Questions and answers on a nanobody against a Daphnia lipocalin-type protein

Q: What does the binder face? A: The most distinctive residue of the site is a tryptophan on the target, a lipocalin/cytosolic fatty-acid binding domain-containing protein from Daphnia. It sits on a helical surface rich in methionine, with loops and arginines close by. Both the structures and the verdicts below are computed: modelled interfaces were scored to predict binding, and nothing was measured.

Target sequence: MTKFEGTFTNFKNEKLDEFYSAIGIPWVARKMMTASSPTIEISKKDDKWTIKTSTLMSSTSNTFQLGEEYEETMMGGRSIKNTATVEDNKMTISSQSDRGKSQRVMEFSDDGFIMTMTHEKTDIVAVRHFKRT
Starting nanobody sequence: QVQLQESGGGLVQAGGSLRLSCAASGSIISDYISGWYRQAPGKQRELVAVIFGRTTIYADSVKGRFTISRDNAKNTVYLQMDSLRPEDTAVYYCNAVSVKDLFKEYWGQGTQVTVSS

Here is the predicted structure of the unmutated complex.
């Protein structure tokens, strides 16, 4: 049985700066965003999931039910609309914002998860690696 | 909407120091990701230093020599440049990026720094 709950720390990224650049994030902001190694805490109570994300610049918490749209405020003041689903060992967060549609696929293991990030405006695929702590 | 005005540039001998100021008006500078860029003749503009909140980031070429700071009471961002070298010669630009308005960028007019050998 896949364990999605836990605390996870980012330790490796691939093509993250290139990805942010392709979707229009200015260089100064990208430097701050890519230097941050976020910590993600995932918990579940009944049908409600909570994802807390902590970075050098901010800490956010979002509580949602699978399949139900929820709103997340990103750095830059961007409001994005998310729908999260779970299948097997994967949680998928599908997002819509003024910058377009994107997706974060988190594939879980005992050691942590790998997040694959895509956006409709680029062929660049970013990957963030998280270890369970 | 923020407006940025650089000052403090000039001519200095190698090994010397300068302090650049970026005075902000129209908005609170601490609400922005603030940075310094430089552009030497014939070269691409490059990032020098960035500050937001308590976090600072520096280009490798200036680490240990340059310090970015912010004085919230004066609504001003500073770049202290020590141990200056001729290769630091450039026009230095202040930049601010809104974290609340879709990462909109604002630039100062630039200030010349010339380091003589």
């Amino acid at each position: 049985m896949t364990k999605f709950e836990g605390t996870f720390t980012n330790f490796k990224n691939e093509k993250l700066d290139e990805f942010y650049s392709a979707i229009g994030i200015p260089w100064v902001a990208r430097k701050m965003m890519t230097a941050s190694s976020p910590t993600i805490e995932i918990s579940k109570k009944d049908d409600k999931w909570t994802i807390k994300t902590s970075t050098l610049m901010s800490s956010t918490s979002n509580t949602f039910q699978l399949g139900e749209e929820y709103e997340e405020t990103m750095m830059g003041g961007r409001s994005i609309k998310n729908t999260a689903t779970v299948e097997d060992n994967k949680m998928t967060i599908s997002s819509q914002s003024d910058r377009g549609k994107s997706q974060r696929v988190m594939e879980f293991s005992d050691d942590g998860f790998i997040m694959t990030m895509t956006h409709e405006k680029t062929d660049i695929v970013a990957v963030r690696h998280f270890k369970r702590t | 909407q923020v407006q940025l005005q650089e000052s403090g540039g000039g001519l200095v001998q190698a090994g010397g120091s300068l302090r650049l100021s970026c005075a902000a008006s129209g908005s609170i500078i601490s609400d922005y990701i603030s940075g310094w860029y430089r552009q030497a003749p014939g070269k691409q503009r490059e990032l020098v230093a960035v500050i937001f909140g308590r976090t600072t980031i520096y280009a490798d070429s200036v680490k240990g020599r340059f310090t970015i700071s912010r004085d919230n009471a004066k609504n001003t961002v500073y770049l202290q440049m020590d141990s200056l070298r001729p290769e630091d010669t450039a026009v230095y630009y202040c930049n601010a990026v809104s974290v609340k308005d879709l990462f909109k960028e604002y630039w100062g007019q630039g200030t010349q720094v010339t380091v003589s050998s």

Q: How does the starting design sit there? A: Numbering runs sequentially along each chain. In the model, the binder's framework residues Tyr37 and Leu47 pack on target Trp27, and the Tyr37 side chain hydrogen-bonds to the backbone of target Val28. CDR1 and CDR2 cover the helix around target Met32, while CDR3 reaches the loops and target Arg78 and Arg99. This design is the first incumbent, meaning the best so far.

1. Q: What happens with asparagine in place of Ile51 and aspartate in place of Ile57, both in CDR2? Ile51 only grazes target Met32, but Ile57 packs on target Lys31, Met32 and Ala35. A: The pair is disfavored by the calculation, and the incumbent stays. Neither new side chain is placed reliably. A likely reason is that polar and charged groups replace greasy ones beside Met32, though the two effects cannot be separated.

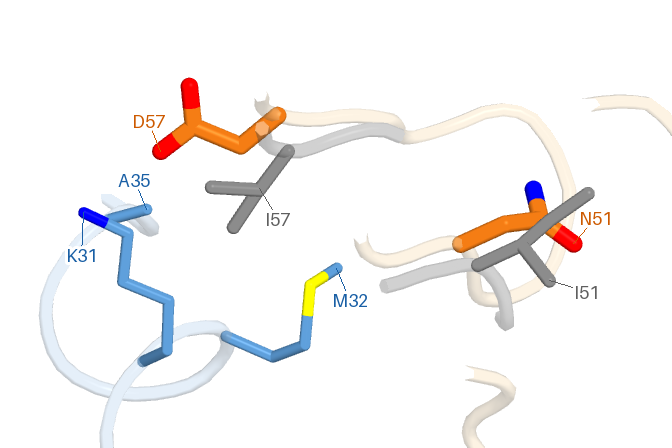
Asparagine in place of Ile51 and aspartate in place of Ile57, with the old side chains gray, the new ones orange and target Lys31, Met32 and Ala35 blue. Each close-up shows one of several predicted models, with close polar atoms joined by dashes; the text goes by what most predictions agree on, which may be fewer bonds.

2. Q: What if valine stands in place of both Phe52 and Ile57 in CDR2? Phe52 packs on target Met32 and Met57; Ile57 covers Lys31, Met32 and Ala35. A: The calculation disfavors this design too, so the incumbent is kept. The model is unsure where either valine sits. Both are smaller than what they replace, which probably costs contact, but the share of each is unknown.

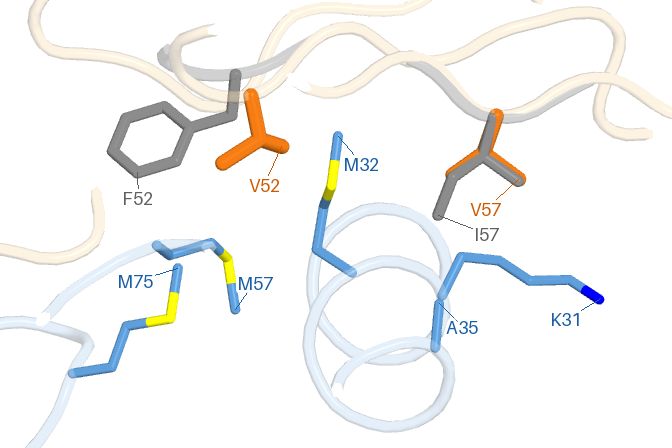
Valine in place of Phe52 and Ile57, laid onto the earlier pose, with target Lys31, Met32, Ala35, Met57 and Met75.

3. Q: Can aspartate serve in place of Phe103 in CDR3? The phenylalanine packs on target Ile25, Pro26, Ala29, Met75 and Gly76. A: It is neither favored nor disfavored, and the incumbent remains. Asp103 forms a salt bridge with target Arg99, while Phe52 loses its contact with Met32 and two backbone hydrogen bonds from CDR3 to Gly76 and Gly77 disappear. The new charge pairing may roughly offset the lost contacts.

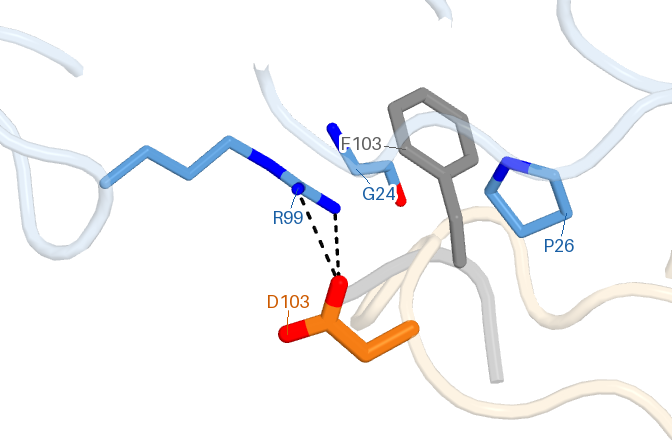
Aspartate in place of Phe103, with the old binder laid onto the new pose and target Gly24, Pro26 and Arg99 drawn.

4. Q: How do threonine in place of Ile33 in CDR1 and leucine in place of Asp101 in CDR3 fare together? Ile33 packs on target Val28, Ala29 and Met32; Asp101 merely brushes Gly76. A: Disfavored by the calculation; the incumbent holds. No dependable position emerges for either residue. Threonine is more polar than isoleucine, which may suit this greasy patch less well, but the leucine could also be responsible.

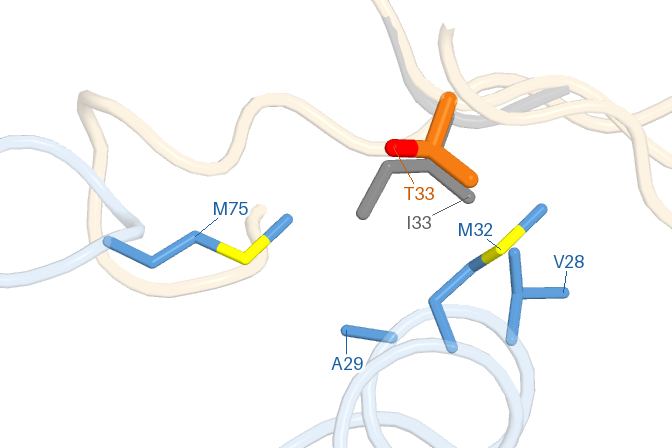
Threonine in place of Ile33, laid onto the earlier pose, with target Val28, Ala29, Met32 and Met75.

5. Q: What does valine in place of Phe52 do on its own? The ring lies against target Met32 and Met57. A: Even alone, this mutation is disfavored, and the incumbent is unchanged. The valine's placement is uncertain. Losing the large aromatic side chain between two methionines is the probable cost.

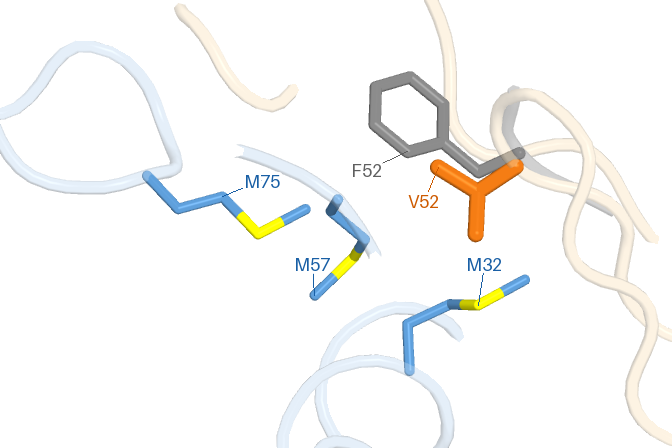
Valine in place of Phe52, laid onto the earlier pose, with target Met32, Met57 and Met75.

6. Q: What about isoleucine in place of Leu102 in CDR3? The leucine packs on target Arg78, and its backbone hydrogen-bonds to Gly76 and Arg99. A: This design is strongly favored by the calculation and becomes the incumbent. Ile102 packs on target Ile25 and Met33 instead, the listed backbone bonds are gone, and Leu47 gains contact with Val28. The two side chains are equally greasy and similar in size, so the contacts do not fully explain so large a gain.

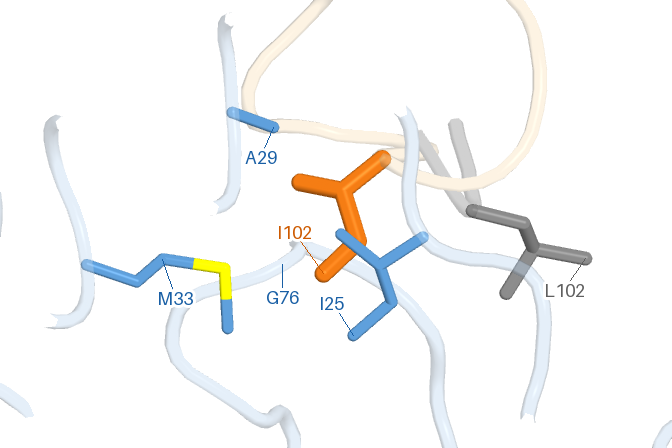
Isoleucine in place of Leu102, with the old binder laid onto the new pose and target Ile25, Ala29, Met33 and Gly76 drawn.

7. Q: What follows from histidine in place of Ile57 in CDR2 and proline in place of Val99 in CDR3? Ile57 now packs on target Lys31 and Met32; Val99 lightly touches Met75 and Gly76. A: The combination is strongly disfavored, leaving the incumbent in place. Neither residue settles confidently. Histidine's polarity beside Met32 may hurt, but the proline is not ruled out as the cause.

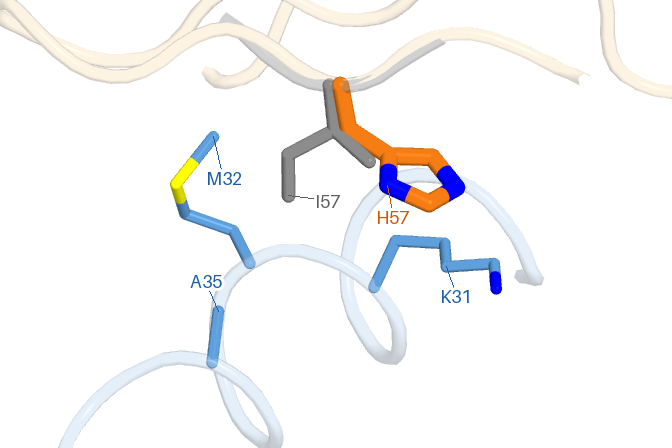
Histidine in place of Ile57, with target Lys31, Met32 and Ala35.

8. Q: And valine in place of Phe52 with tyrosine in place of Glu105? Phe52 packs on target Met32 and Met57, Glu105 on Pro26. A: The calculation strongly disfavors it, so the incumbent stands. The whole pose shifts: Val52 touches Leu56, Tyr105 reaches Pro26 and Val28, and the Tyr37 hydrogen bond to Val28 is lost. The smaller residue at 52 probably contributes, as it is disfavored alone; the tyrosine's part is unclear.

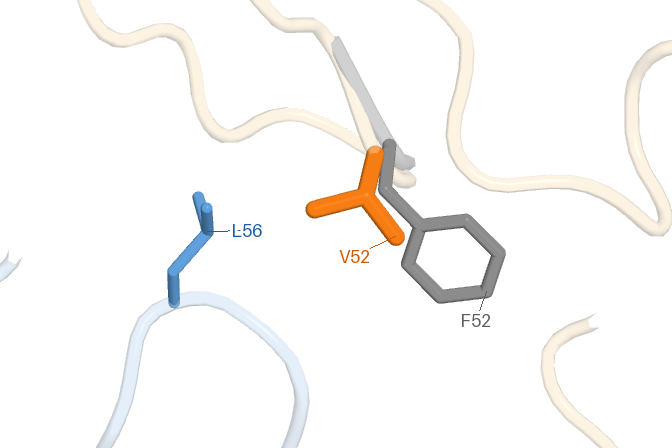
Valine in place of Phe52, with the old binder laid onto the new pose and target Leu56 drawn.

9. Q: Does the site accept arginine in place of Ile51 and valine in place of Ile102? Ile51 barely meets target Met32, while Ile102 packs on Ile25 and Met33. A: This is strongly disfavored, and the incumbent is retained. Both new residues lack a trustworthy placement. A charge near Met32 and a shorter side chain near Met33 are both plausible costs, not told apart here.

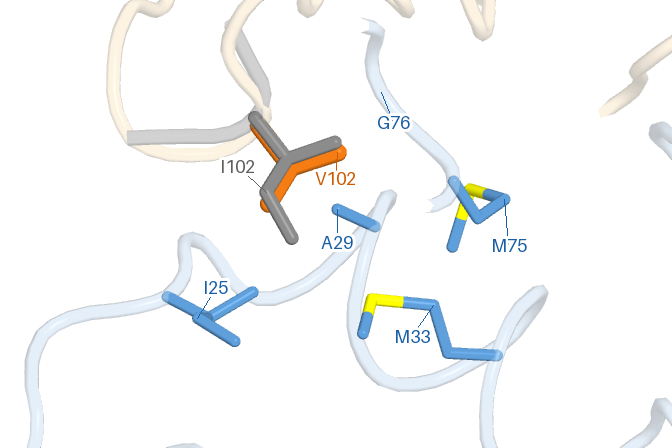
Valine in place of Ile102, with target Ile25, Ala29, Met33, Met75 and Gly76.

10. Q: What does alanine in place of Val97 in CDR3 change? The valine packs on target Pro26, Val28 and Ala29. A: Strongly disfavored by the calculation, this single mutation leaves the incumbent standing. Ala97 only skims Val28 and Ala29, and Leu47 loses its contact with Val28, despite a few gains elsewhere. The simplest inference is that alanine is too small to fill the space.

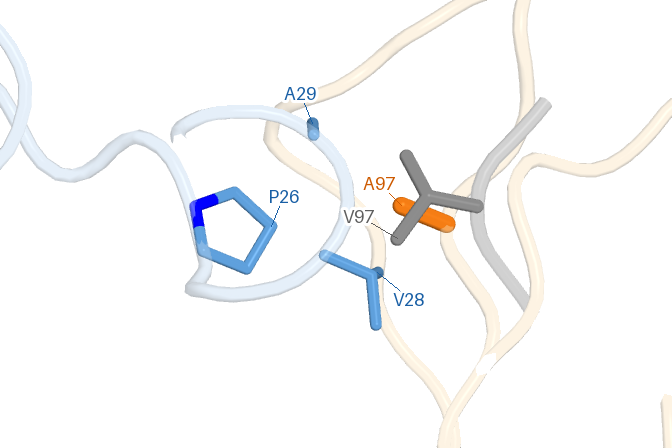
Alanine in place of Val97, with target Pro26, Val28 and Ala29.

11. Q: How do arginine in place of Ile51 and valine in place of Ile57 behave together? Ile51 just reaches target Met32, and Ile57 packs on Lys31 and Met32. A: Strong disfavor again, with no change of incumbent. Arg51 still only grazes Met32, and Val57 is left with a faint touch on Ala35. Lost greasy contact at 57 is a likely factor, though the arginine's charge may matter as well.

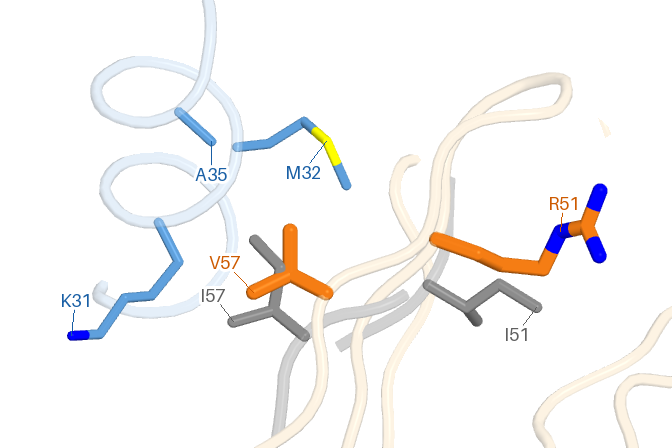
Arginine in place of Ile51 and valine in place of Ile57, with target Lys31, Met32 and Ala35.

12. Q: What of serine in place of Ile102 and threonine in place of Phe103? Ile102 packs on target Ile25 and Met33; Phe103 now packs on Ile23, Gly24, Ile25 and Arg99. A: The calculation strongly disfavors the pair, and the incumbent stays. Neither side chain finds a confident position. Two small polar residues replace two large greasy ones, which plausibly strips contact from this loop region.

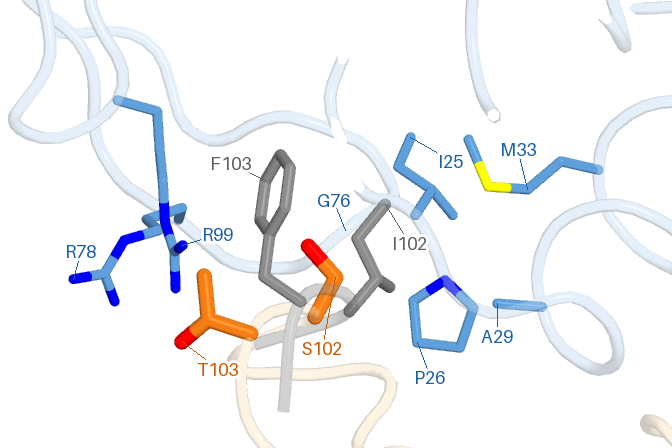
Serine in place of Ile102 and threonine in place of Phe103, laid onto the earlier pose, with target Ile25, Pro26, Ala29, Met33, Gly76, Arg78 and Arg99.

13. Q: What do tyrosine in place of Lys100 and proline in place of Ile102 do? Lys100 skims target Gly76, Gly77 and Arg78; Ile102 packs on Ile25 and Met33. A: Together they are favored by the calculation, and this design becomes the incumbent. Tyr100 packs on Met75, Pro102 makes only light contacts, and Asp101 gains a salt bridge with Arg99. Removing a positive charge near arginines may help, but the two mutations are not separated.

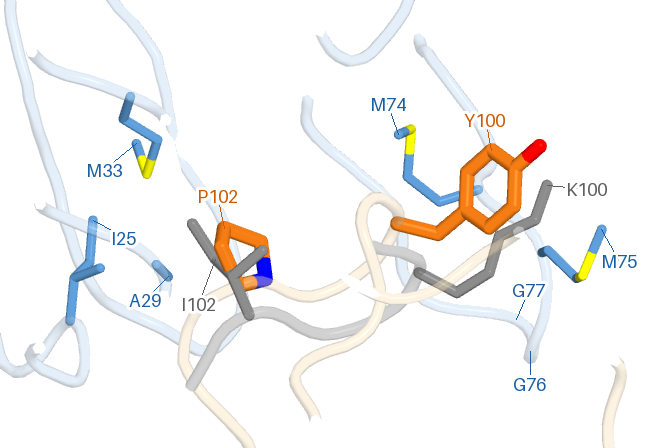
Tyrosine in place of Lys100 and proline in place of Ile102, with target Ile25, Ala29, Met33, Met74, Met75, Gly76 and Gly77.

14. Q: Is there room for valine in place of Ile51 and isoleucine in place of Ser98? Ile51 hardly touches target Met32, and Ser98 has no steady contact. A: The pair is strongly disfavored, so the incumbent holds. Neither residue is placed with confidence. With so little contact at stake beforehand, the contacts do not explain the size of the loss.

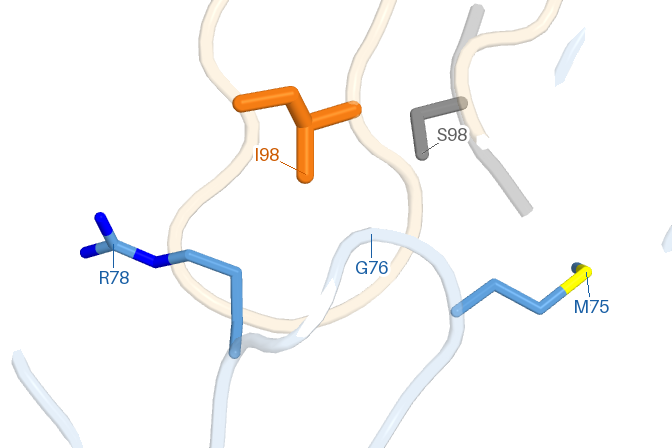
Isoleucine in place of Ser98, with target Met75, Gly76 and Arg78.

15. Q: What if phenylalanine replaces Ser34 in CDR1 and tyrosine replaces Phe52? Ser34 lightly touches target Val28; Phe52 packs on Met32, Leu56 and Met57. A: The calculation sees no real difference, and the incumbent is kept. Phe34 still only brushes Val28, while Tyr52 holds Met32 and Met57 but drops Leu56. Keeping an aromatic ring at 52 probably preserves most of the contact.

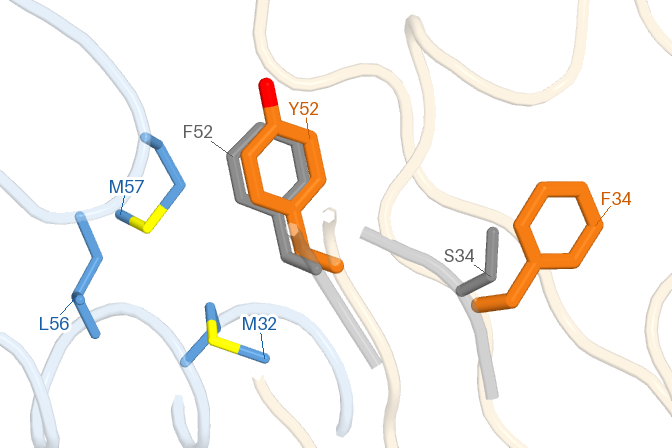
Phenylalanine in place of Ser34 and tyrosine in place of Phe52, with target Met32, Leu56 and Met57.

16. Q: And leucine in place of Phe52 with histidine in place of Phe103? Phe52 packs on target Met32, Leu56 and Met57; Phe103 on Ile23, Gly24, Ile25, Arg78 and Arg99. A: Strongly disfavored, so the incumbent remains. The model gives neither residue a firm position. Both replacements are smaller, and histidine is more polar, so lost greasy contact is a fair inference, with blame unassigned.

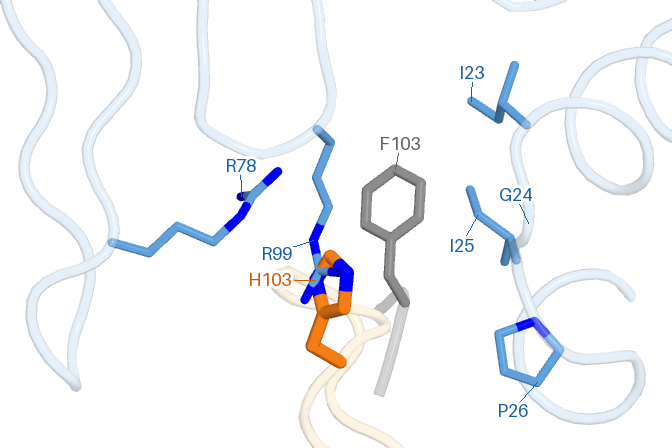
Histidine in place of Phe103, laid onto the earlier pose, with target Ile23, Gly24, Ile25, Pro26, Arg78 and Arg99.

Q: Which design ends as the best? A: The one carrying Tyr100 and Pro102, strongly favored over the start by the calculation.

Final nanobody sequence: QVQLQESGGGLVQAGGSLRLSCAASGSIISDYISGWYRQAPGKQRELVAVIFGRTTIYADSVKGRFTISRDNAKNTVYLQMDSLRPEDTAVYYCNAVSVYDPFKEYWGQGTQVTVSS

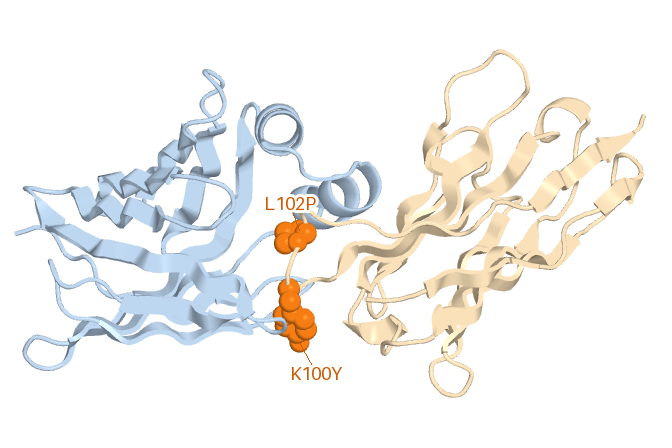
The whole final complex, with the target pale blue, the binder pale orange and the side chains that differ from the start shown as orange spheres.

Q: What does this target want from a binder? A: The predictions favor a greasy, well-filled surface against the helix. Position 52 wants an aromatic ring between target Met32 and Met57: valine is disfavored alone, and tyrosine is tolerated. Position 97 wants at least valine's bulk against Pro26, Val28 and Ala29. Isoleucine looks best at 33 and 57, though every replacement there came with a second mutation. At 103, phenylalanine is the safer choice; aspartate alone breaks even, apparently by pairing with Arg99. At 102, isoleucine beats leucine, and proline does better still alongside Tyr100. Asp101 suits the arginines at 78 and 99. Tyr37 and Leu47, untested, hold Trp27 in the model. What the predictions advise against is shrinking 52 or 97 and, less certainly, putting polar or charged groups at 57.